Target, malonate decarboxylase acyl carrier protein: MEILNFEFPSSKVKARRAHVGVVGSGDLEILMEPSVDGETRVTIQTSVTGFVDTWKAVIERFLQQHPEAANIEIHDFGATPGTVALRLQQAVEVSKS

Starting antibody Fv: VH: QVQLVQSGAEVKKPGSSVKVSCKASGGTFDLHSIHWVRQAPGQGLEWIGRIALILTKTNYNQKFKGRATITADKSTSTAYMELSSLRSEDTAVYYCARRKNDTGSLLPYWGQGTLVTVSS VL: QIQLTQSPSSLSASVGDRVTITCSASSSISQVYWYQQKPGKAPKAWIYDTNKLASGVPSRFSGSGSGTDYTLTISSLQPEDFATYYCQQNYNGLITFGGGTKVEIK

Backbone model:
Amino acid sequence: MEILNFEFPSSKVKARRAHVGVVGSGDLEILMEPSVDGETRVTIQTSVTGFVDTWKAVIERFLQQHPEAANIEIHDFGATPGTVALRLQQAVEVSKS
Amino acid sequence: QVQLVQSGAEVKKPGSSVKVSCKASGGTFDLHSIHWVRQAPGQGLEWIGRIALILTKTNYNQKFKGRATITADKSTSTAYMELSSLRSEDTAVYYCARRKNDTGSLLPYWGQGTLVTVSS
Amino acid sequence: QIQLTQSPSSLSASVGDRVTITCSASSSISQVYWYQQKPGKAPKAWIYDTNKLASGVPSRFSGSGSGTDYTLTISSLQPEDFATYYCQQNYNGLITFGGGTKVEIK
């Protein structure tokens, strides 16, 4: 089990809490909450070790597209980068309502 | 475990520039921002700016905008702060500091400080 | 840029005293962070998210507040607590520190 932490200065924007995904092999769970101080914080708990650079790339790409400040907690159970990107996008869509 | 080691003390003349380095070890350099804070003798803490390394974004205290430049070299895990057009009131100890996600905007990791003396 | 004003700028107290330090923000903020600094040393992280103690900080320390008004309290002052305390905030990546409160032995 590996825990990764990311931070990113973002604009402060109101967003709703979002909780997407499932606890299951090859998938991930995402909790996304508004951040009130303009900092985005991503915490990743993953069952698969050694993929820091892959996580960094996926998170960087996501943050470039979605600069809204959020606290993001990810529980990963071996998801592919494509699945991670889809779940992150799903969380953004849920948070807009 | 995380260690921040800064470059040595410097003596500078008014009108010149100084570049202070901060080498990080014992953690993941690319994932957290590096902050620069100074403290003049007998004075309080003054935030200069920071660099967020994940997308190389900088933020500066308005007081230092135009004079301070914060950069990083990911290959050597080193951040730099350059201050130009030095004046005697820039005499201070300059610190680098680093954040950690689980403590919000707290700066739990500090370098040892670099004394910069500006005198003619 | 949000300004933080600490009160008092200094105080003298005896071992065992209850000490309260205030930090007032120029506009509403979400959280405050506190540091302890002893002469010749870098600041030490002390309290985060207004009321949570950093690792190794004794339980006699506490933090509270909301909006513009925040406090650090020492319930029973000990000899090792004589230091300068700074508050800090972060708003959209712009950090400011309070001016500091020096706690001295009486």

The site centred on the target strand running through Phe6, Glu7, Phe8 and Pro9. On one side lay a helix bearing Lys56, Glu60 and Gln64, and on the other a loop and strand bearing Val36, Asp37, Glu39 and Arg41. Binder residues are marked HC (heavy chain) or LC (light chain), and unmarked residues are the target's. Numbering is sequential along each chain.

All structures, and every verdict on whether a swap helped, hurt or preserved binding, were computed rather than measured. Each step was compared with the parent sequence, the best design up to that point.

## Step 1: LC Ser30

LC serine 30, which rested against Val36 from CDR-L1, was changed to aspartate. In the presence of this swap, predicted binding appeared enhanced, and it entered the parent sequence. The aspartate kept the Val36 contact and added a salt bridge to Lys12, the likely source of the gain.

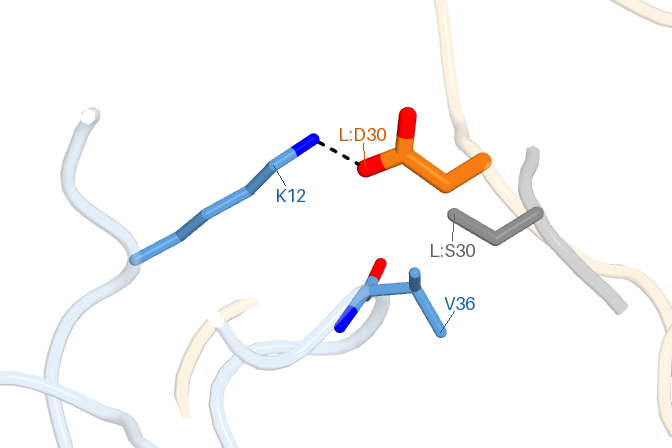
LC serine 30 to aspartate, with the old side chain gray, the new one orange, and target Lys12 and Val36 blue. Only one of the repeated predictions is pictured each time, with dashes for its possible hydrogen bonds; the text counts only contacts that most of the models share.

## Step 2: LC Gln31

The next swap, LC glutamine 31 to tyrosine, replaced another residue lying against Val36. Following it, the binder was predicted to bind about as strongly as before, so the parent sequence stood. The ring met the same valine and found no further partner.

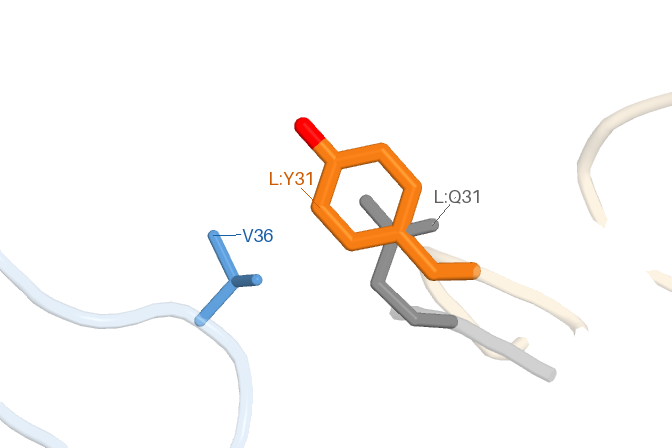
LC glutamine 31 to tyrosine, beside target Val36.

## Step 3: LC Asn90

In CDR-L3, LC asparagine 90 touched and hydrogen-bonded to Glu39. Following its swap to arginine, the modelled complex was less stable, and asparagine stayed. Although arginine might have paired with the acid, it could not be placed reliably, perhaps because it was too long for the space.

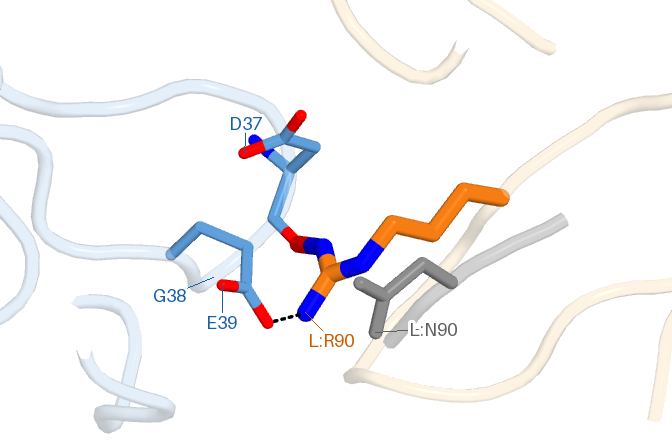
LC asparagine 90 to arginine, near target Asp37, Gly38 and Glu39.

## Step 4: HC Arg50

HC arginine 50 in CDR-H2, which lay against Pro9 and formed salt bridges with Glu7 and Glu39, was changed to lysine. With this swap, the computed complex seemed more loosely bound, and it was dropped. Lysine kept Pro9 and Glu39 but lost Glu7. Its single amino group probably could not span both acids as the broad guanidinium group had.

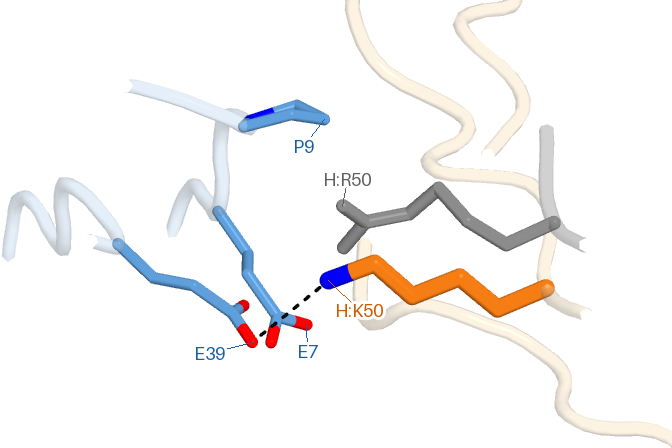
HC arginine 50 to lysine, with target Glu7, Pro9 and Glu39.

## Step 5: HC Arg50 again

HC arginine 50 to tryptophan placed an aromatic ring at that same position between the acids. In its presence, predicted binding appeared diminished, so arginine remained. The ring pressed against Phe8, Pro9 and Glu39 but could form no salt bridge, and HC Arg99 also lost its bridge to Glu7. Extra packing seemed a poor substitute for charge on this acidic patch.

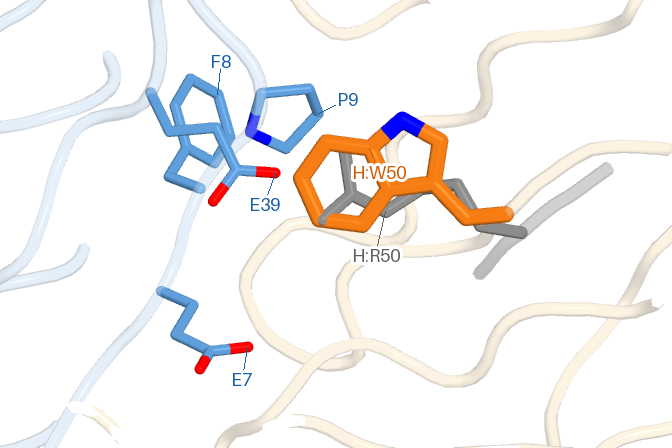
HC arginine 50 to tryptophan, with target Glu7, Phe8, Pro9 and Glu39.

## Step 6: HC Leu55

HC leucine 55, a CDR-H2 residue nestled against Phe8, Glu60 and Gln64, was changed to asparagine. Following the swap, the binder was expected to bind more weakly, and leucine was retained. Asparagine touched only Pro9, while HC Ile54 lost contact with Glu60. The polar amide was probably less suited than leucine to filling the space between strand and helix.

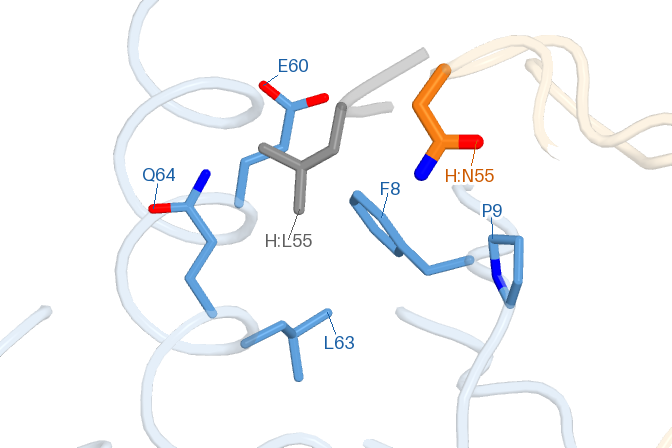
HC leucine 55 to asparagine, among target Phe8, Pro9, Glu60, Leu63 and Gln64.

## Step 7: LC Asn92

LC asparagine 92 in CDR-L3 contacted Ser11 and hydrogen-bonded to the Lys12 backbone. Following its swap to aspartate, the modelled complex was about equally stable, leaving the parent sequence unchanged. Aspartate only grazed Gly38, but LC Asn90 and LC Tyr91 gained backbone hydrogen bonds to that glycine, which may have offset the loss.

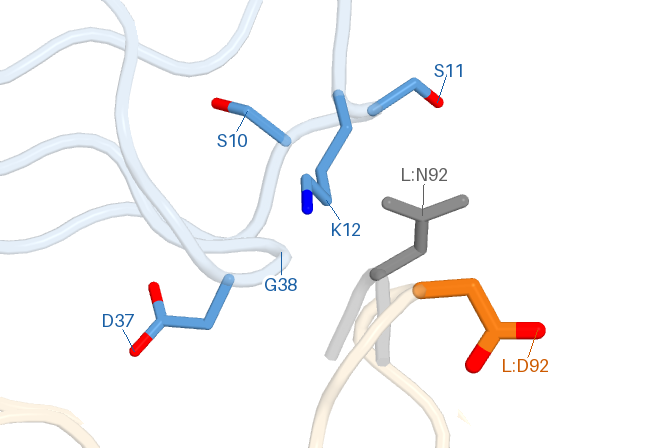
LC asparagine 92 to aspartate, near target Ser11, Lys12, Asp37 and Gly38.

## Step 8: HC Thr28

HC threonine 28 in CDR-H1, which had no lasting contact with the target, was changed to tyrosine. With this swap, the computed complex seemed far more tightly bound, and the variant became the parent sequence. Tyrosine hydrogen-bonded to Glu2 and lay against Leu4 and Val52. Its reach apparently widened the interface, offering a ring to the hydrophobic pair and a hydroxyl to the acid.

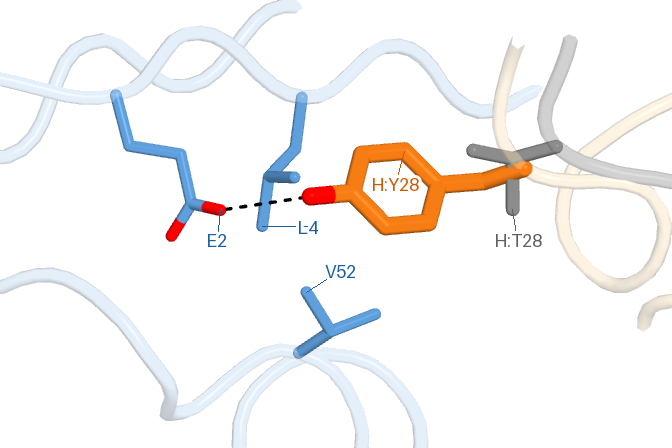
HC threonine 28 to tyrosine, with target Glu2, Leu4 and Val52.

## Step 9: HC His32 and LC Asn92

This step combined HC histidine 32 to tyrosine with LC asparagine 92 to glycine. The histidine, in CDR-H1, had touched Asn5, and the asparagine had engaged Ser11 and the backbones of Lys12 and Asp37. In the presence of both swaps, predicted binding appeared greatly diminished, and neither was kept.

Tyrosine added a hydrogen bond to Asn5, whereas glycine only brushed the target, and HC Ser105 lost its bond to Arg41. A loosened CDR-L3 was a plausible cause, but neither swap was tested alone.

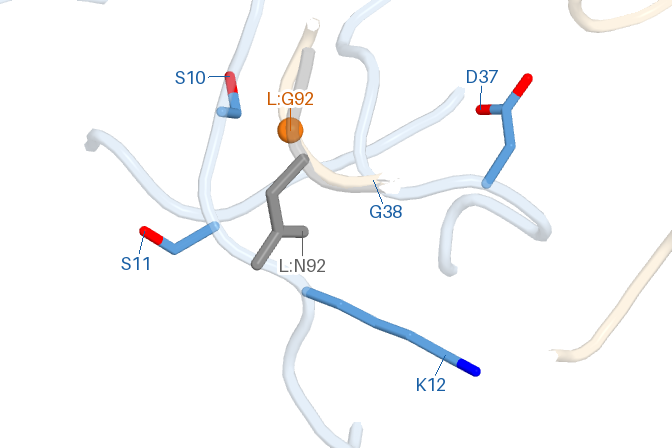
LC asparagine 92 to glycine, near target Ser11, Lys12, Asp37 and Gly38.

## Step 10: HC Ile54 and LC Gln31

HC isoleucine 54 to leucine was paired with LC glutamine 31 to valine. The isoleucine, in CDR-H2, had contacted Phe6, Phe8, Lys56 and Glu60, while the glutamine by then only skimmed Val36. Following these swaps, the binder was predicted to bind more strongly, and both were carried forward.

Leucine kept all those contacts except Phe8, and valine settled against Val36. Hydrogen bonds also appeared from the HC Leu55 backbone to Glu60 and from LC Tyr33 to Asp37. A closer fit at either position could have contributed, so the credit could not be divided.

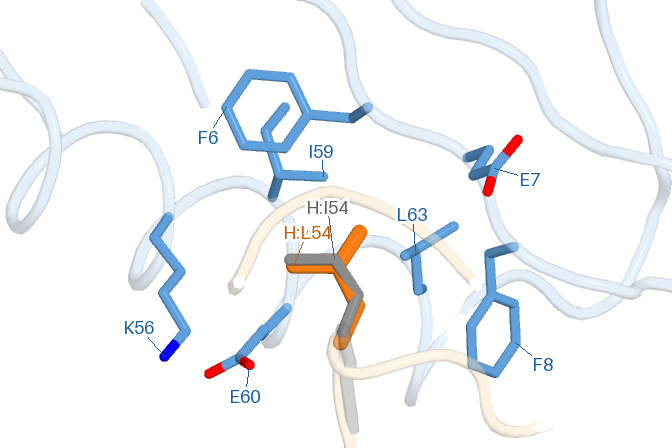
HC isoleucine 54 to leucine, among target Phe6, Phe8, Lys56, Glu60 and Leu63.

## Step 11: HC Ser33

HC serine 33 in CDR-H1 sat against Glu7, hydrogen-bonding through both backbone and side chain. Following its swap to lysine, the modelled complex was much less stable, and serine stayed. The lysine had no well-defined position. Despite its complementary charge, it was probably too large for so close an approach to the strand.

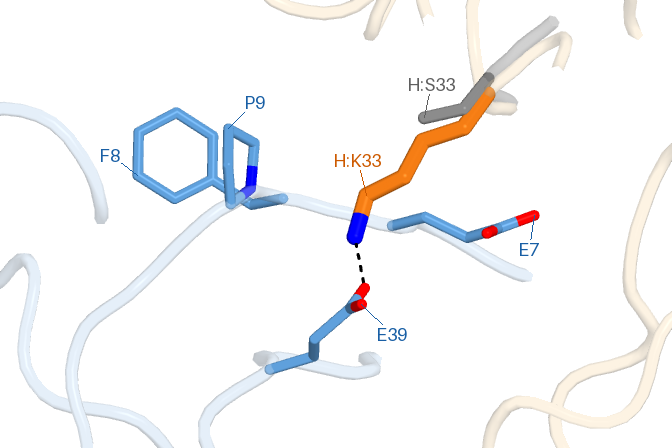
HC serine 33 to lysine, near target Glu7, Phe8, Pro9 and Glu39.

## Step 12: HC Lys57

HC lysine 57, which lay along Phe8 and Pro9 from CDR-H2, was changed to glutamine. With this swap, the computed complex seemed far more loosely bound, and it was discarded. Glutamine reached only Phe8, and the HC Leu55 backbone bond to Glu60 disappeared. Lysine's long aliphatic stem may have mattered, though the contacts did not fully explain so large a drop.

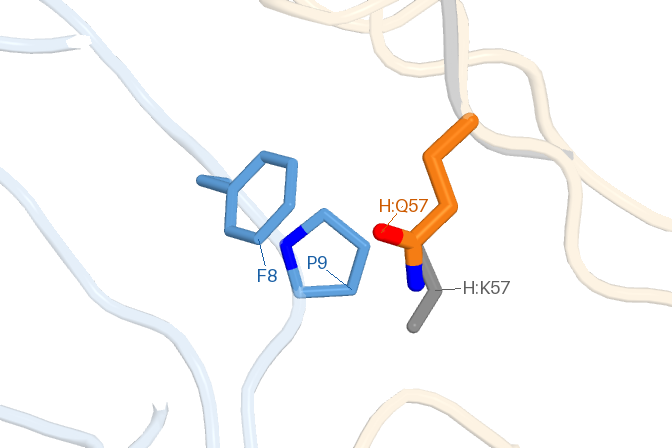
HC lysine 57 to glutamine, beside target Phe8 and Pro9.

## Step 13: HC Ala52

HC alanine 52 to phenylalanine enlarged a CDR-H2 residue that touched Pro9. In the presence of the ring, predicted binding appeared sharply diminished, so alanine remained. Phenylalanine contacted Glu7, Phe8 and Pro9, but packing was lost between HC Arg50 and Pro9, HC Leu54 and Glu60, and HC Asp30 and Lys56. The added bulk probably wedged its neighbours away from the target.

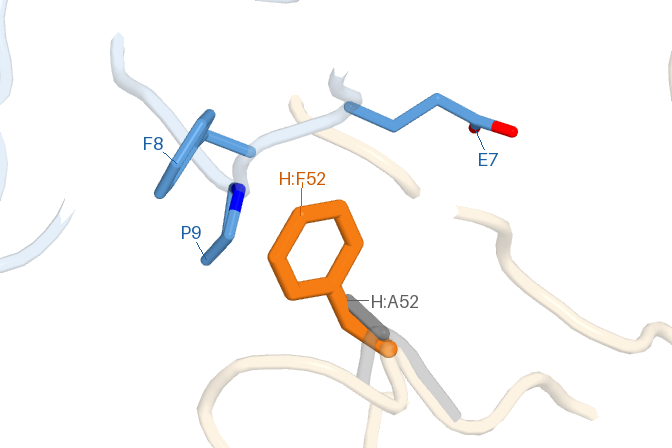
HC alanine 52 to phenylalanine, with target Glu7, Phe8 and Pro9.

## Step 14: HC Pro108

HC proline 108 in CDR-H3, which made no consistent target contact, was changed to histidine. Following the swap, the binder was expected to bind more strongly, and histidine joined the parent sequence. It made no consistent contact either, although HC Leu54 now reached Leu63. An indirect effect on loop shape was possible, but the contacts left the cause unclear.

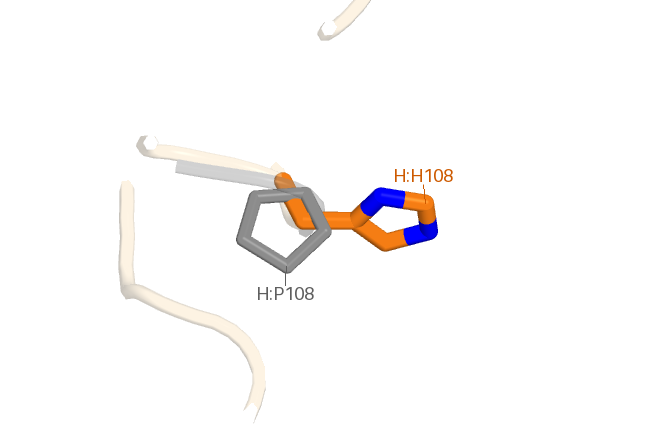
HC proline 108 to histidine, with no target residue near enough to show.

## Step 15: HC Lys57 again

HC lysine 57, still against Phe8 and Pro9 and now also hydrogen-bonded to the Pro9 backbone, was changed to isoleucine. Following this swap, the modelled complex was less stable, and lysine was kept. Like glutamine, isoleucine touched only Phe8, and HC Leu55 again lost its bond to Glu60. Together, the two variants suggested that the position needed lysine's reach to Pro9, and possibly its charge.

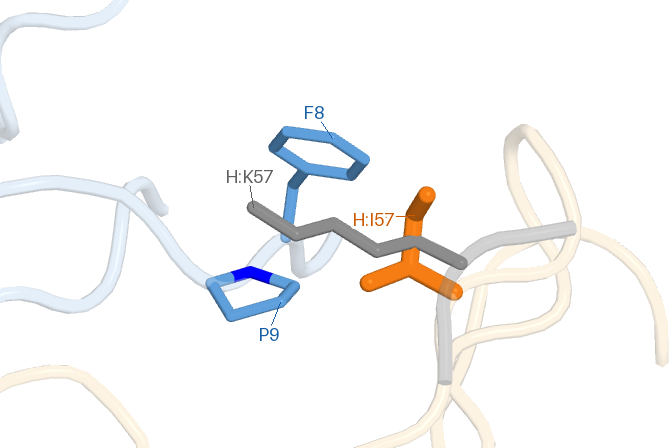
HC lysine 57 to isoleucine, beside target Phe8 and Pro9.

## Step 16: LC Gly93

LC glycine 93 in CDR-L3, in faint contact with Pro9 and Glu39, was changed to phenylalanine. With this swap, the computed complex seemed about as tightly bound, and the parent sequence stood. The ring covered Pro9, Ser10 and Ser11, and HC His32 and HC Ser105 gained hydrogen bonds. However, HC Ser33, HC Arg50 and HC Lys57 lost polar contacts, so gains and losses may have cancelled.

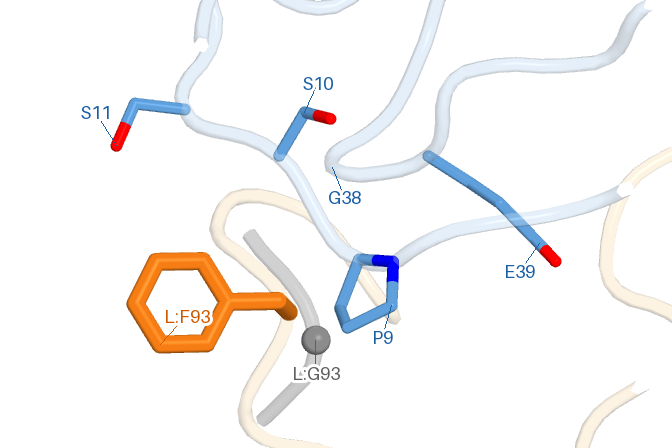
LC glycine 93 to phenylalanine, near target Pro9, Ser10, Ser11 and Glu39.

## The best design and what the target wanted

The best design, from step 14: VH: QVQLVQSGAEVKKPGSSVKVSCKASGGYFDLHSIHWVRQAPGQGLEWIGRIALLLTKTNYNQKFKGRATITADKSTSTAYMELSSLRSEDTAVYYCARRKNDTGSLLHYWGQGTLVTVSS VL: QIQLTQSPSSLSASVGDRVTITCSASSSIDVVYWYQQKPGKAPKAWIYDTNKLASGVPSRFSGSGSGTDYTLTISSLQPEDFATYYCQQNYNGLITFGGGTKVEIK

It carried HC threonine 28 to tyrosine, HC isoleucine 54 to leucine, HC proline 108 to histidine, LC serine 30 to aspartate and LC glutamine 31 to valine. It was predicted to bind far better than the start, with a confidently modelled interface.

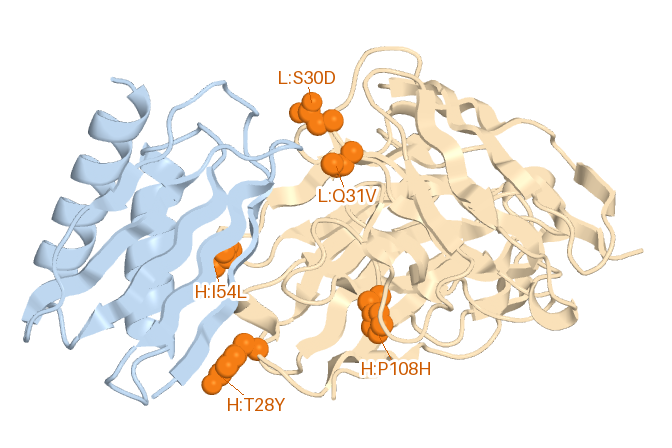
The whole final complex, with the target pale blue, the binder pale orange, and side chains that differ from the start as orange spheres.

At the centre, the predictions favored closely fitting partners for the acids: HC Arg50 and HC Arg99 for salt bridges, with compact HC Ser33 at Glu7 and LC Asn90 at Glu39. Between strand and helix they favored hydrophobic HC Leu54 and HC Leu55, and at Pro9, small HC Ala52 and long HC Lys57. At the edges they favored HC Tyr28 reaching Glu2, Leu4 and Val52, and acidic LC Asp30 facing Lys12. HC Leu54 and LC Val31 were supported only as a pair, and HC His108 seemed to act indirectly.

The predictions disfavored enlarging HC Ser33, HC Ala52 or LC Asn90, even where the new charge complemented the target. They also went against making HC Leu55 polar, and against every replacement tried for HC Arg50 and HC Lys57.